# Side-chain swaps in a minibinder against an ACT domain-containing protein

The target was an ACT domain-containing protein from Pseudomonadaceae.

Target sequence: MFERESAACQPLPATPSTEGTRSDPWKPHEAPRPLRFAVHAAAEPDMLLRLLGHFAQLQVLPRRVEARHLDDDLRIDVVLTDLPLHRAEVIARRLRSQVGILGVELQVTG

Starting binder: SKKPLTITLDFDIKDPKDAKEILEAKMEIIKIVEEPFRNGEPVKLPGPSFIRYVKDKYKLTVTYTVKRSGKTATLTITVTN

Structure prediction before any mutation:
């Protein structure tokens, strides 16, 4: 119910922020890490292409993809070596919200 | 019924000249195996014509191996420049 701040107390200078990163949530100083996405998905048409499309939307090029077909499910490992962890966490959240993706684990491998 | 298949795509591509073109190439290569992978068997392996096409268009070398272990097959596709 209460407001967080009183306007009478806030003659603060404007904080300069963002230059060339308006649409980019990543942290420029975070170093890339070797990463592995372990994805559990339904064996649906084009599932592998759709999965990798989410990486492509962020201009991420997987180094290695390993896919296994088990009954009606897919187990897909996507390995990357050029992505900071905070960007990988964004991808993992997007994947978990997709229809047909049953689980995603993100692992730092190096 | 189809036997389980493991597909490994290894893209060992160094210093790509055009990241969007390389992404396009990766997607074309993945598409070759997607349908047979869904069915549990490779049906469209990279043949000589496809390998030549990728080499000419993208300057990438595609090789593959198929290994059997018991009842399971493993298809490994390696892409290099």
């Amino acid at each position: 119910m209460f407001e967080r701040e009183s306007a009478a107390c806030q003659p603060l200078p404007a904080t300069p922020s963002t230059e060339g990163t308006r649409s980019d949530p990543w942290k420029p100083h975070e170093a890339p890490r070797p990463l592995r996405f372990a994805v559990h998905a339904a064996a649906e048409p084009d599932m592998l292409l759709r999965l990798l499309g989410h990486f492509a939307q962020l201009q991420v090029l997987p180094r290695r993809v390993e896919a296994r077909h088990l009954d009606d499910d897919l187990r897909i490992d996507v390995v990357l070596t050029d992505l900071p962890l905070h960007r990988a966490e964004v991808i993992a959240r997007r994947l978990r919200s997709q229809v047909g993706i049953l689980g995603v684990e993100l692992q730092v491998t190096g | 019924s189809k036997k389980p298949l493991t597909i490994t795509l290894d893209f060992d591509i160094k210093d790509p000249k055009d990241a969007k073109e390389i992404l396009e190439a990766k997607m074309e290569i993945i598409k070759i195996v997607e349908e047979p992978f869904r069915n549990g068997e490779p049906v469209k392996l990279p043949g000589p014509s496809f390998i030549r096409y990728v080499k000419d268009k993208y300057k990438l070398t595609v090789t593959y191996t198929v290994k059997r272990s018991g009842k399971t097959a493993t298809l490994t596709i390696t892409v290099t420049n």

The structures and binding effects described here, however plausible, were computed rather than measured.

## Phe37 to Asp

Aspartate in place of the binder's Phe37 was inferior by the score, so the starting design remained the template, the best so far. From the first helix, the ring had rested against target Ala67, Arg68, His69 and Leu74. Aspartate held no steady contact and the binder shifted, suggesting that this patch needed a nonpolar side chain.

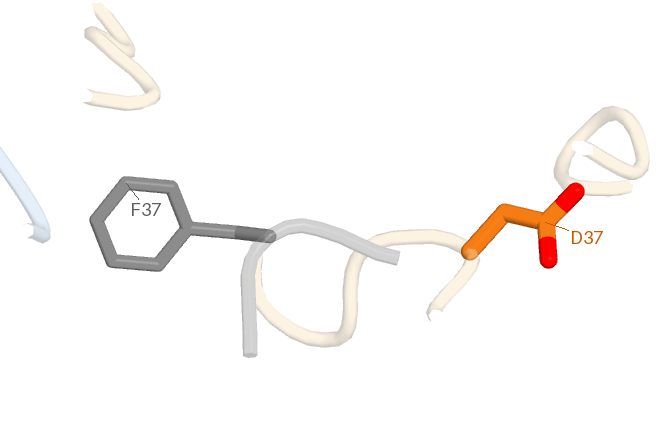
Aspartate (orange) in place of Phe37 (gray), with the old binder laid onto the new pose and no target residue (otherwise blue) near enough to draw. The close-ups each come from a single predicted structure, whose polar contacts are dashed; the text goes by what most predictions agree on, which may be fewer bonds.

## Met27 to Arg

Predicted affinity was higher with arginine in place of Met27, and this candidate became the template. Both side chains only grazed target Leu49 from the first helix, with arginine also brushing Ala56, so the contacts left the gain unexplained.

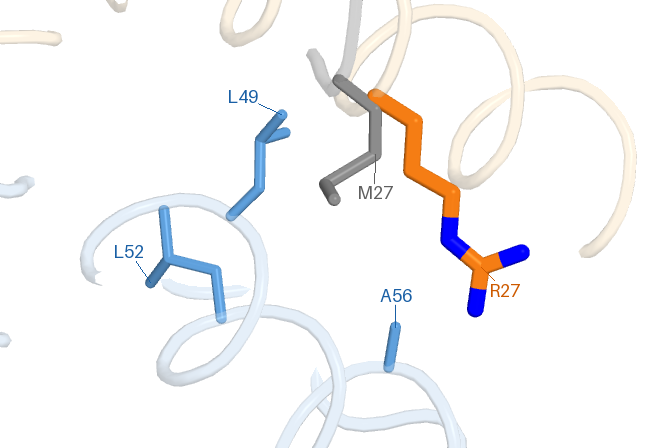
Arginine in place of Met27, with target Leu49, Leu52 and Ala56.

## Asp10 to Glu

With glutamate in place of Asp10, the modelled interface deteriorated. This first-strand aspartate had formed salt bridges with both Arg63 and Arg64 of the target. Glutamate engaged only Arg64, its extra methylene perhaps carrying the charge beyond the point where both arginines could share it.

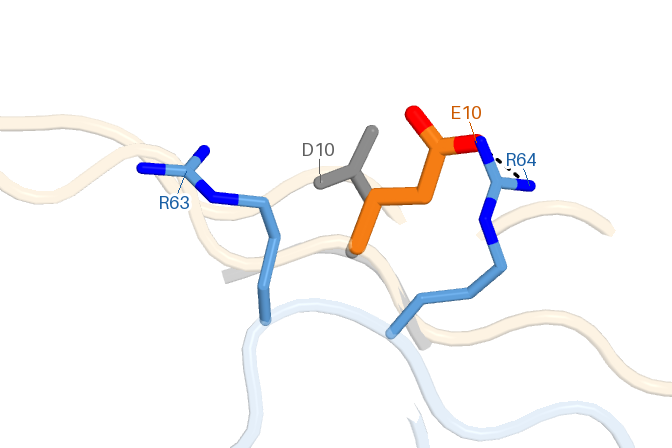
Glutamate in place of Asp10, with target Arg63 and Arg64.

## Tyr58 to Asp

Aspartate in place of the binder's Tyr58 was far inferior by the score. The tyrosine, in the second helix, had made no steady target contact, yet the candidate could not be placed reliably. Trading a ring for a charge may have disturbed the binder's own fold.

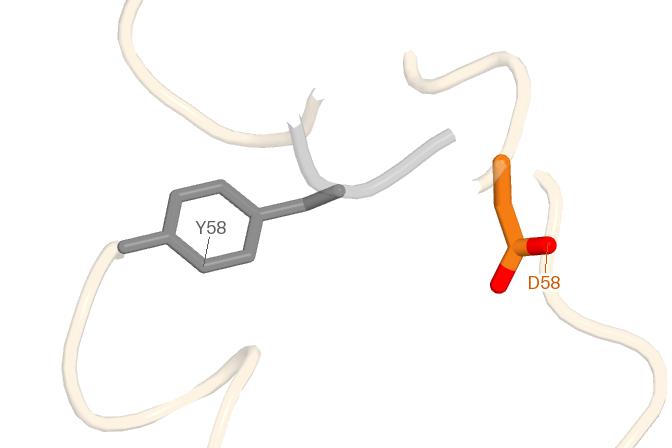
Aspartate in place of Tyr58, laid onto the earlier pose, with no target residue near enough to draw.

## Pro4 to Glu, Pro16 to Ser, Phe37 to Ile

Glutamate in place of Pro4, serine in place of Pro16 and isoleucine in place of Phe37 improved the modelled interface greatly, and all were carried forward. Glu4 reached target Leu70, while Ser16, in a loop, made no steady contact. Ile37 exchanged target Leu74 for Leu48 and kept the ring's other partners.

Binder Leu5 also gained a backbone hydrogen bond with target His69. Removing the neighbouring proline may have let the strands pair further, but no swap was tested alone.

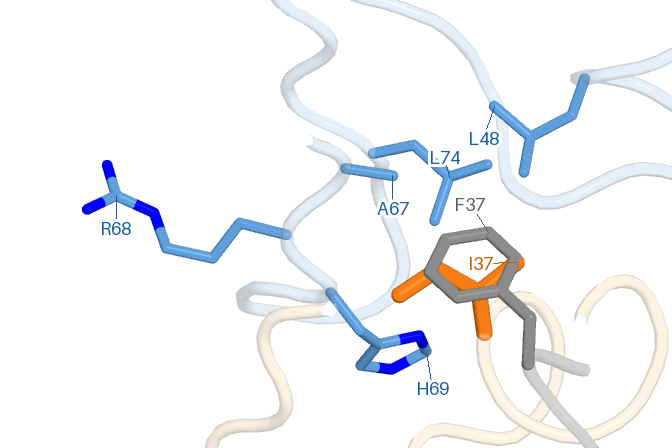
Isoleucine in place of Phe37, with target Leu48, Ala67, Arg68, His69 and Leu74.

## Ile22 to Pro, Arg27 to His

Predicted affinity was much lower with proline in place of Ile22 and histidine in place of Arg27. Histidine lost the packing that arginine had by then acquired against target Leu49. Proline, like isoleucine, only skimmed target Leu61, but lacking an amide hydrogen it may have disrupted the first helix.

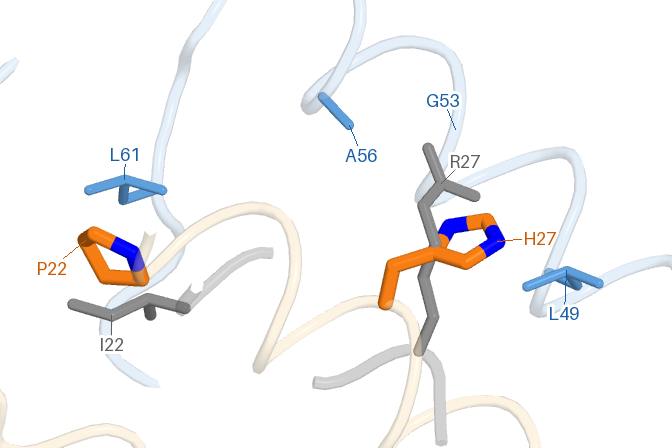
Proline in place of Ile22 and histidine in place of Arg27, with target Leu49, Gly53, Ala56 and Leu61.

## Glu4 to Val, Arg27 to Glu, Arg38 to Trp

A candidate with valine in place of Glu4, glutamate in place of Arg27 and tryptophan in place of Arg38 was far inferior by the score. No dependable pose emerged. The original residues had touched target Leu70, Leu49 and Ala43 through Pro45, respectively. Losing positive charge near the target's acidic Glu44 and Asp46 may have contributed.

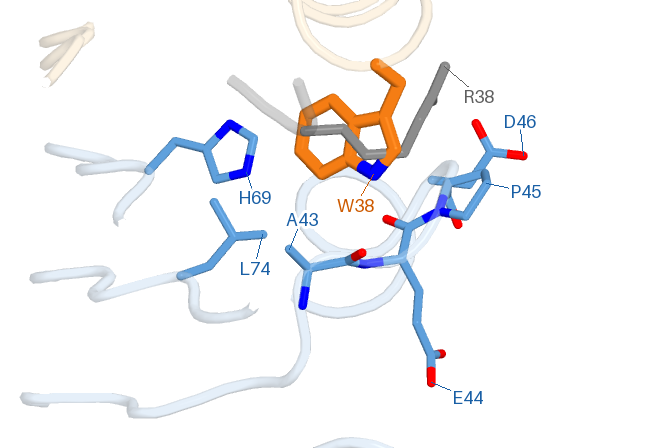
Tryptophan in place of Arg38, with target Ala43 through Asp46, His69 and Leu74.

## Thr6 to Gln

Glutamine in place of Thr6 left predicted affinity essentially unchanged, and the template stood. This first-strand position moved its contact from target Glu66 to Arg68, while binder Thr8 picked up Glu66 and Ile37 lost some packing. The gains and losses apparently cancelled.

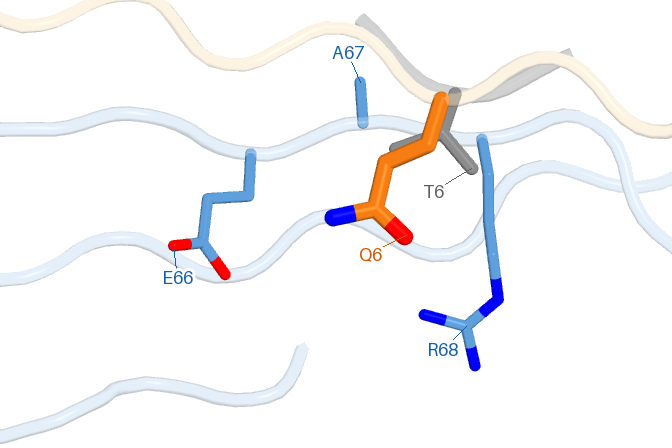
Glutamine in place of Thr6, with target Glu66, Ala67 and Arg68.

## Glu4 and Glu34 to Tyr

The modelled interface deteriorated sharply with tyrosine in place of both Glu4 and Glu34. Tyr4 still met target Leu70. Glu34, in the first helix, had hydrogen-bonded to the backbone of target Met47, Leu48 and Leu49, whereas tyrosine merely leaned on Leu48 and Val65. Binder Arg27, Ile30 and Ile37 all lost contacts, as though the ring had wedged the helix away.

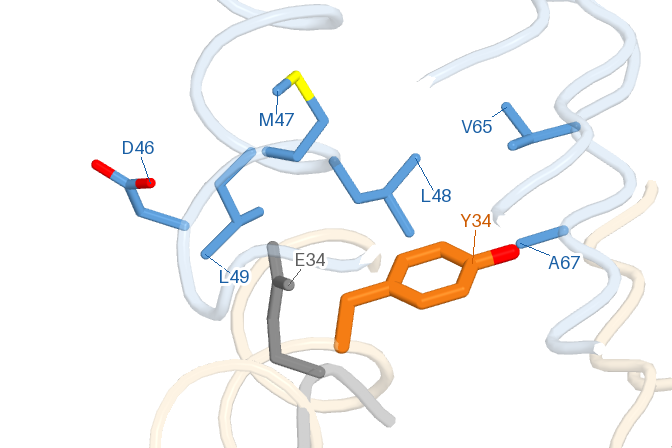
Tyrosine in place of Glu34, with target Asp46 through Leu49, Val65 and Ala67.

## Asp10 to Glu on the newer template

Glutamate in place of Asp10 was again inferior by the score. The salt bridge with target Arg64 survived and that with Arg63 disappeared, reinforcing the inference that length mattered as well as charge.

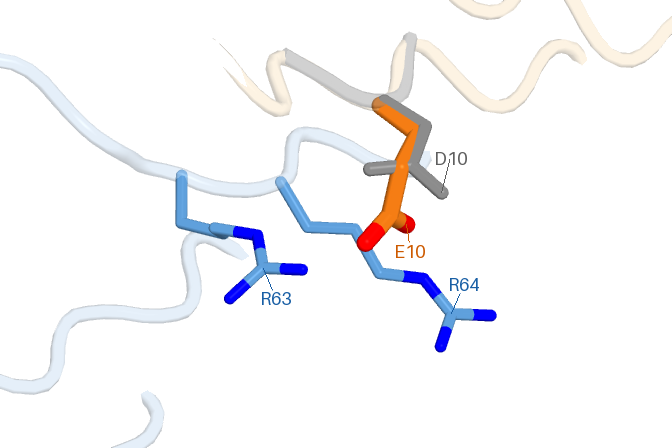
Glutamate in place of Asp10, beside target Arg63 and Arg64.

## Phe11 to Glu

Glutamate in place of Phe11 gave far lower predicted affinity. This first-strand residue had paired its backbone with target Arg63 and also packed against it. With glutamate the binding geometry became uncertain, suggesting that a complementary charge could not replace nonpolar packing.

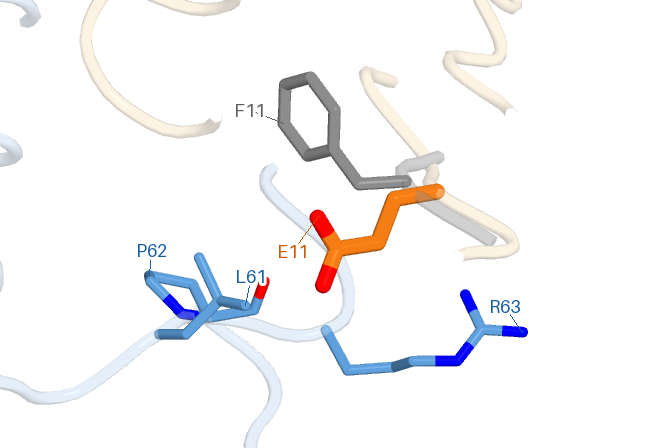
Glutamate in place of Phe11, with target Leu61, Pro62 and Arg63.

## Thr6 to Phe, Phe11 to Tyr

Phenylalanine in place of Thr6, together with tyrosine in place of Phe11, proved greatly inferior by the score. The original residues had lain against target Glu66 and Arg63, respectively, but the candidate found no convincing pose. Either the added bulk or the new hydroxyl could have been responsible.

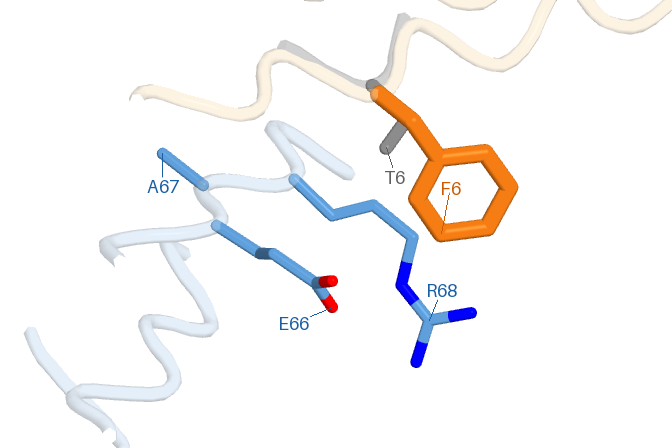
Phenylalanine in place of Thr6, with target Glu66, Ala67 and Arg68.

## Ile7 to Lys

With lysine in place of Ile7, predicted affinity was much lower. Ile7 had paired with target Ala67 through its backbone, which lysine could also do in principle, yet the complex could not be modelled confidently. A charge was perhaps intolerable among the side chains supporting the first strand.

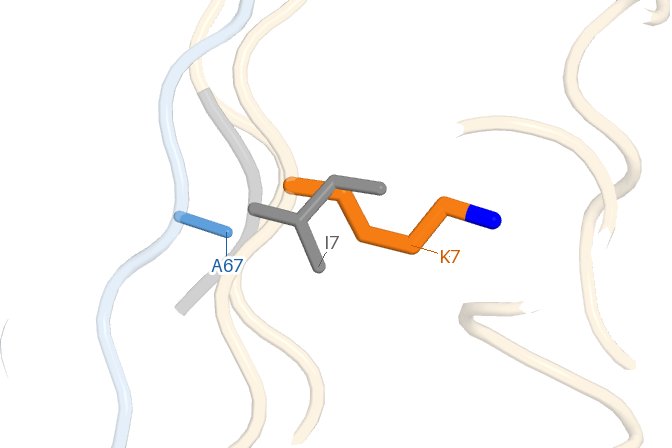
Lysine in place of Ile7, laid onto the earlier pose beside target Ala67.

## Arg27 to Phe, Glu34 to Ile, Arg38 to Asn

Phenylalanine in place of Arg27, isoleucine in place of Glu34 and asparagine in place of Arg38 made the modelled interface deteriorate severely. This helix face had engaged the target from Ala43 to Leu49. With no trustworthy pose and several simultaneous swaps, the loss could not be assigned to any one.

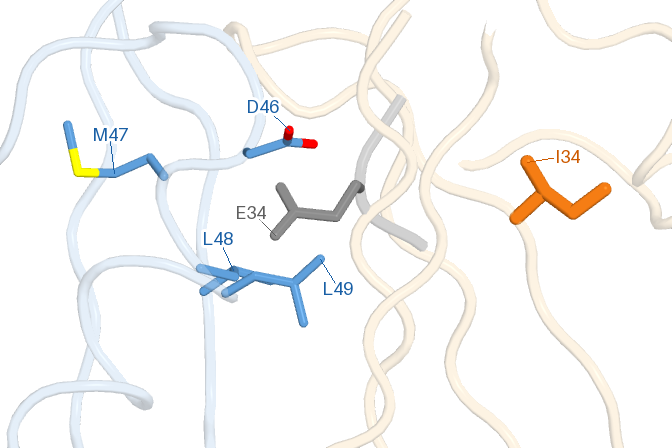
Isoleucine in place of Glu34, laid onto the earlier pose beside target Asp46 through Leu49.

## Ile30 to Val, Arg38 to Ser

Predicted affinity was lower with valine in place of Ile30 and serine in place of Arg38. Valine retained contact with target Leu48, Leu49 and Leu52. Serine hydrogen-bonded to the backbone of target Glu44 but gave up arginine's packing along Ala43 through Pro45. The smaller side chains probably covered less surface.

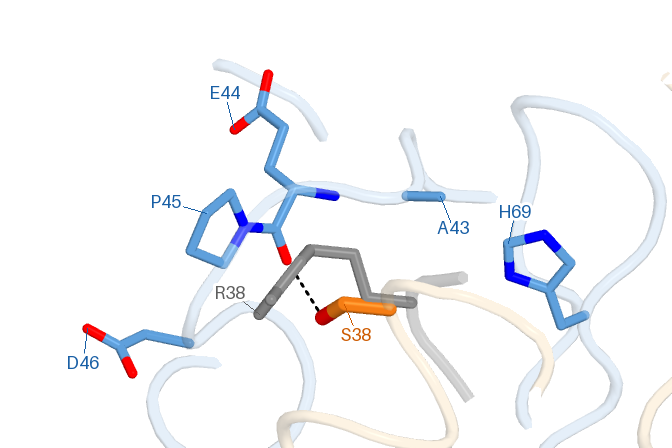
Serine in place of Arg38, with target Ala43 through Asp46 and His69.

## Asp12 to Glu, Lys26 to His, Glu34 to Asp

Glutamate in place of Asp12, histidine in place of Lys26 and aspartate in place of Glu34 were together far inferior by the score. Glu12, in a loop, kept the salt bridge with target Arg63 but not the packing. On the first helix, His26 lost lysine's hydrogen bond to the backbone of target Pro62. Asp34 stayed near the like-charged target Asp46, apparently too short for glutamate's compensating hydrogen bonds and leucine contacts.

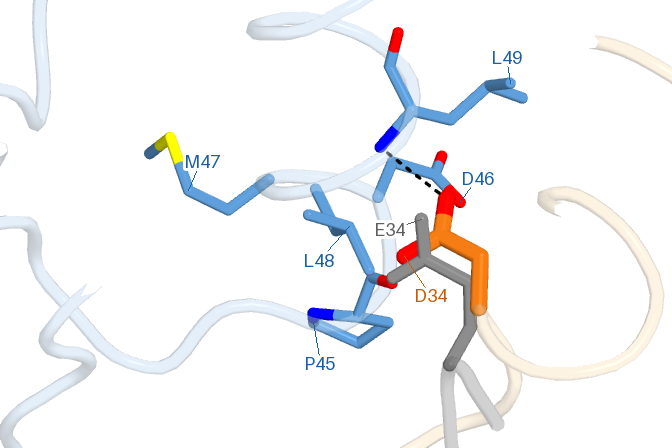
Aspartate in place of Glu34, with target Pro45 through Leu49.

## Thr8 to Ile, Glu34 to Leu

The modelled interface improved with isoleucine in place of Thr8 and leucine in place of Glu34, and both entered the template. Position 8, on the first strand, moved its contact from target Arg64 to Glu66. Leu34 gave up glutamate's hydrogen bonds but stayed against target Leu48 and Leu49, without a negative charge beside Asp46.

Relief of that repulsion may have helped, as may isoleucine's preference for strands. Neither swap was isolated, and uncharged tyrosine and isoleucine at position 34 had fared badly in other combinations.

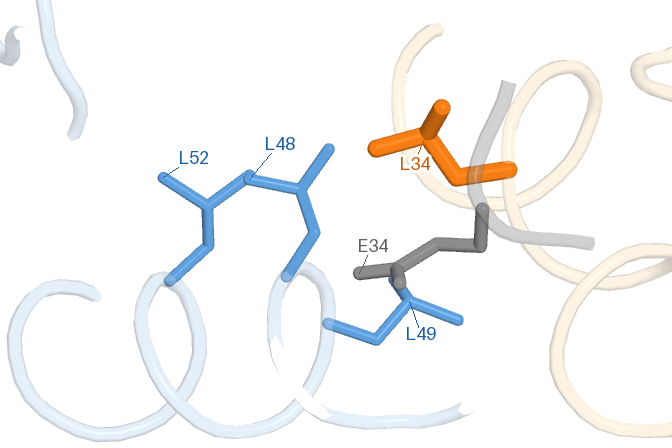
Leucine in place of Glu34, with the old binder laid onto the new pose beside target Leu48, Leu49 and Leu52.

## Phe11 to Ser, Lys26 to Ala

Serine in place of Phe11 and alanine in place of Lys26 lowered predicted affinity. Serine preserved the strand pairing and added hydrogen bonds to the backbone of target Pro62 and Arg63, but lost the ring's packing. Alanine forfeited lysine's bonds to the backbone of target Leu61 and Pro62, and binder Asp12 lost its salt bridge. The new bonds seemingly could not compensate.

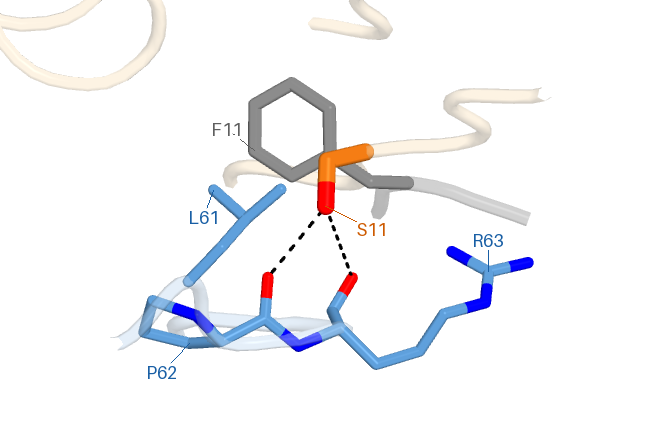
Serine in place of Phe11, with target Leu61, Pro62 and Arg63.

## The final design and what this target wants

The best design carried Glu4, Ile8, Ser16, Arg27, Leu34 and Ile37. It was far superior to the start by the score, with a confidently predicted interface.

Final binder: SKKELTIILDFDIKDSKDAKEILEAKREIIKIVLEPIRNGEPVKLPGPSFIRYVKDKYKLTVTYTVKRSGKTATLTITVTN

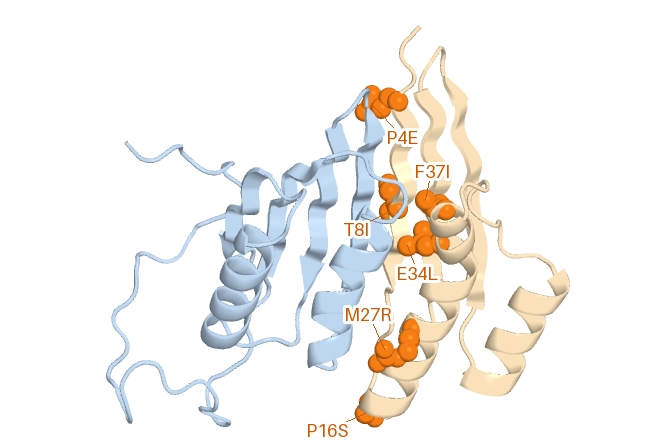
The final complex, with the target pale blue, the binder pale orange and the changed side chains as orange spheres.

The predictions favored a binder strand whose Leu5, Ile7, Leu9 and Phe11 paired backbones with target His69, Ala67, Val65 and Arg63. They preferred phenylalanine at position 11 and short acidic side chains facing target Arg63 and Arg64, with firmer evidence for Asp10 than Asp12. Position 6 tolerated glutamine.

On the binder's helix, they favored aliphatic residues at 30, 34 and 37 against target Pro45, Leu48, Leu49 and Leu52, lysine at 26 reaching the target backbone, and arginines at 27 and 38. Of these choices, only Arg27 was isolated as a gain.

The predictions argued against charges at binder positions 7, 11, 37 and 58, and against lengthening Asp10. Less certainly, since the swaps came in combination, they disfavored proline within the helix and tyrosine, isoleucine or aspartate at position 34.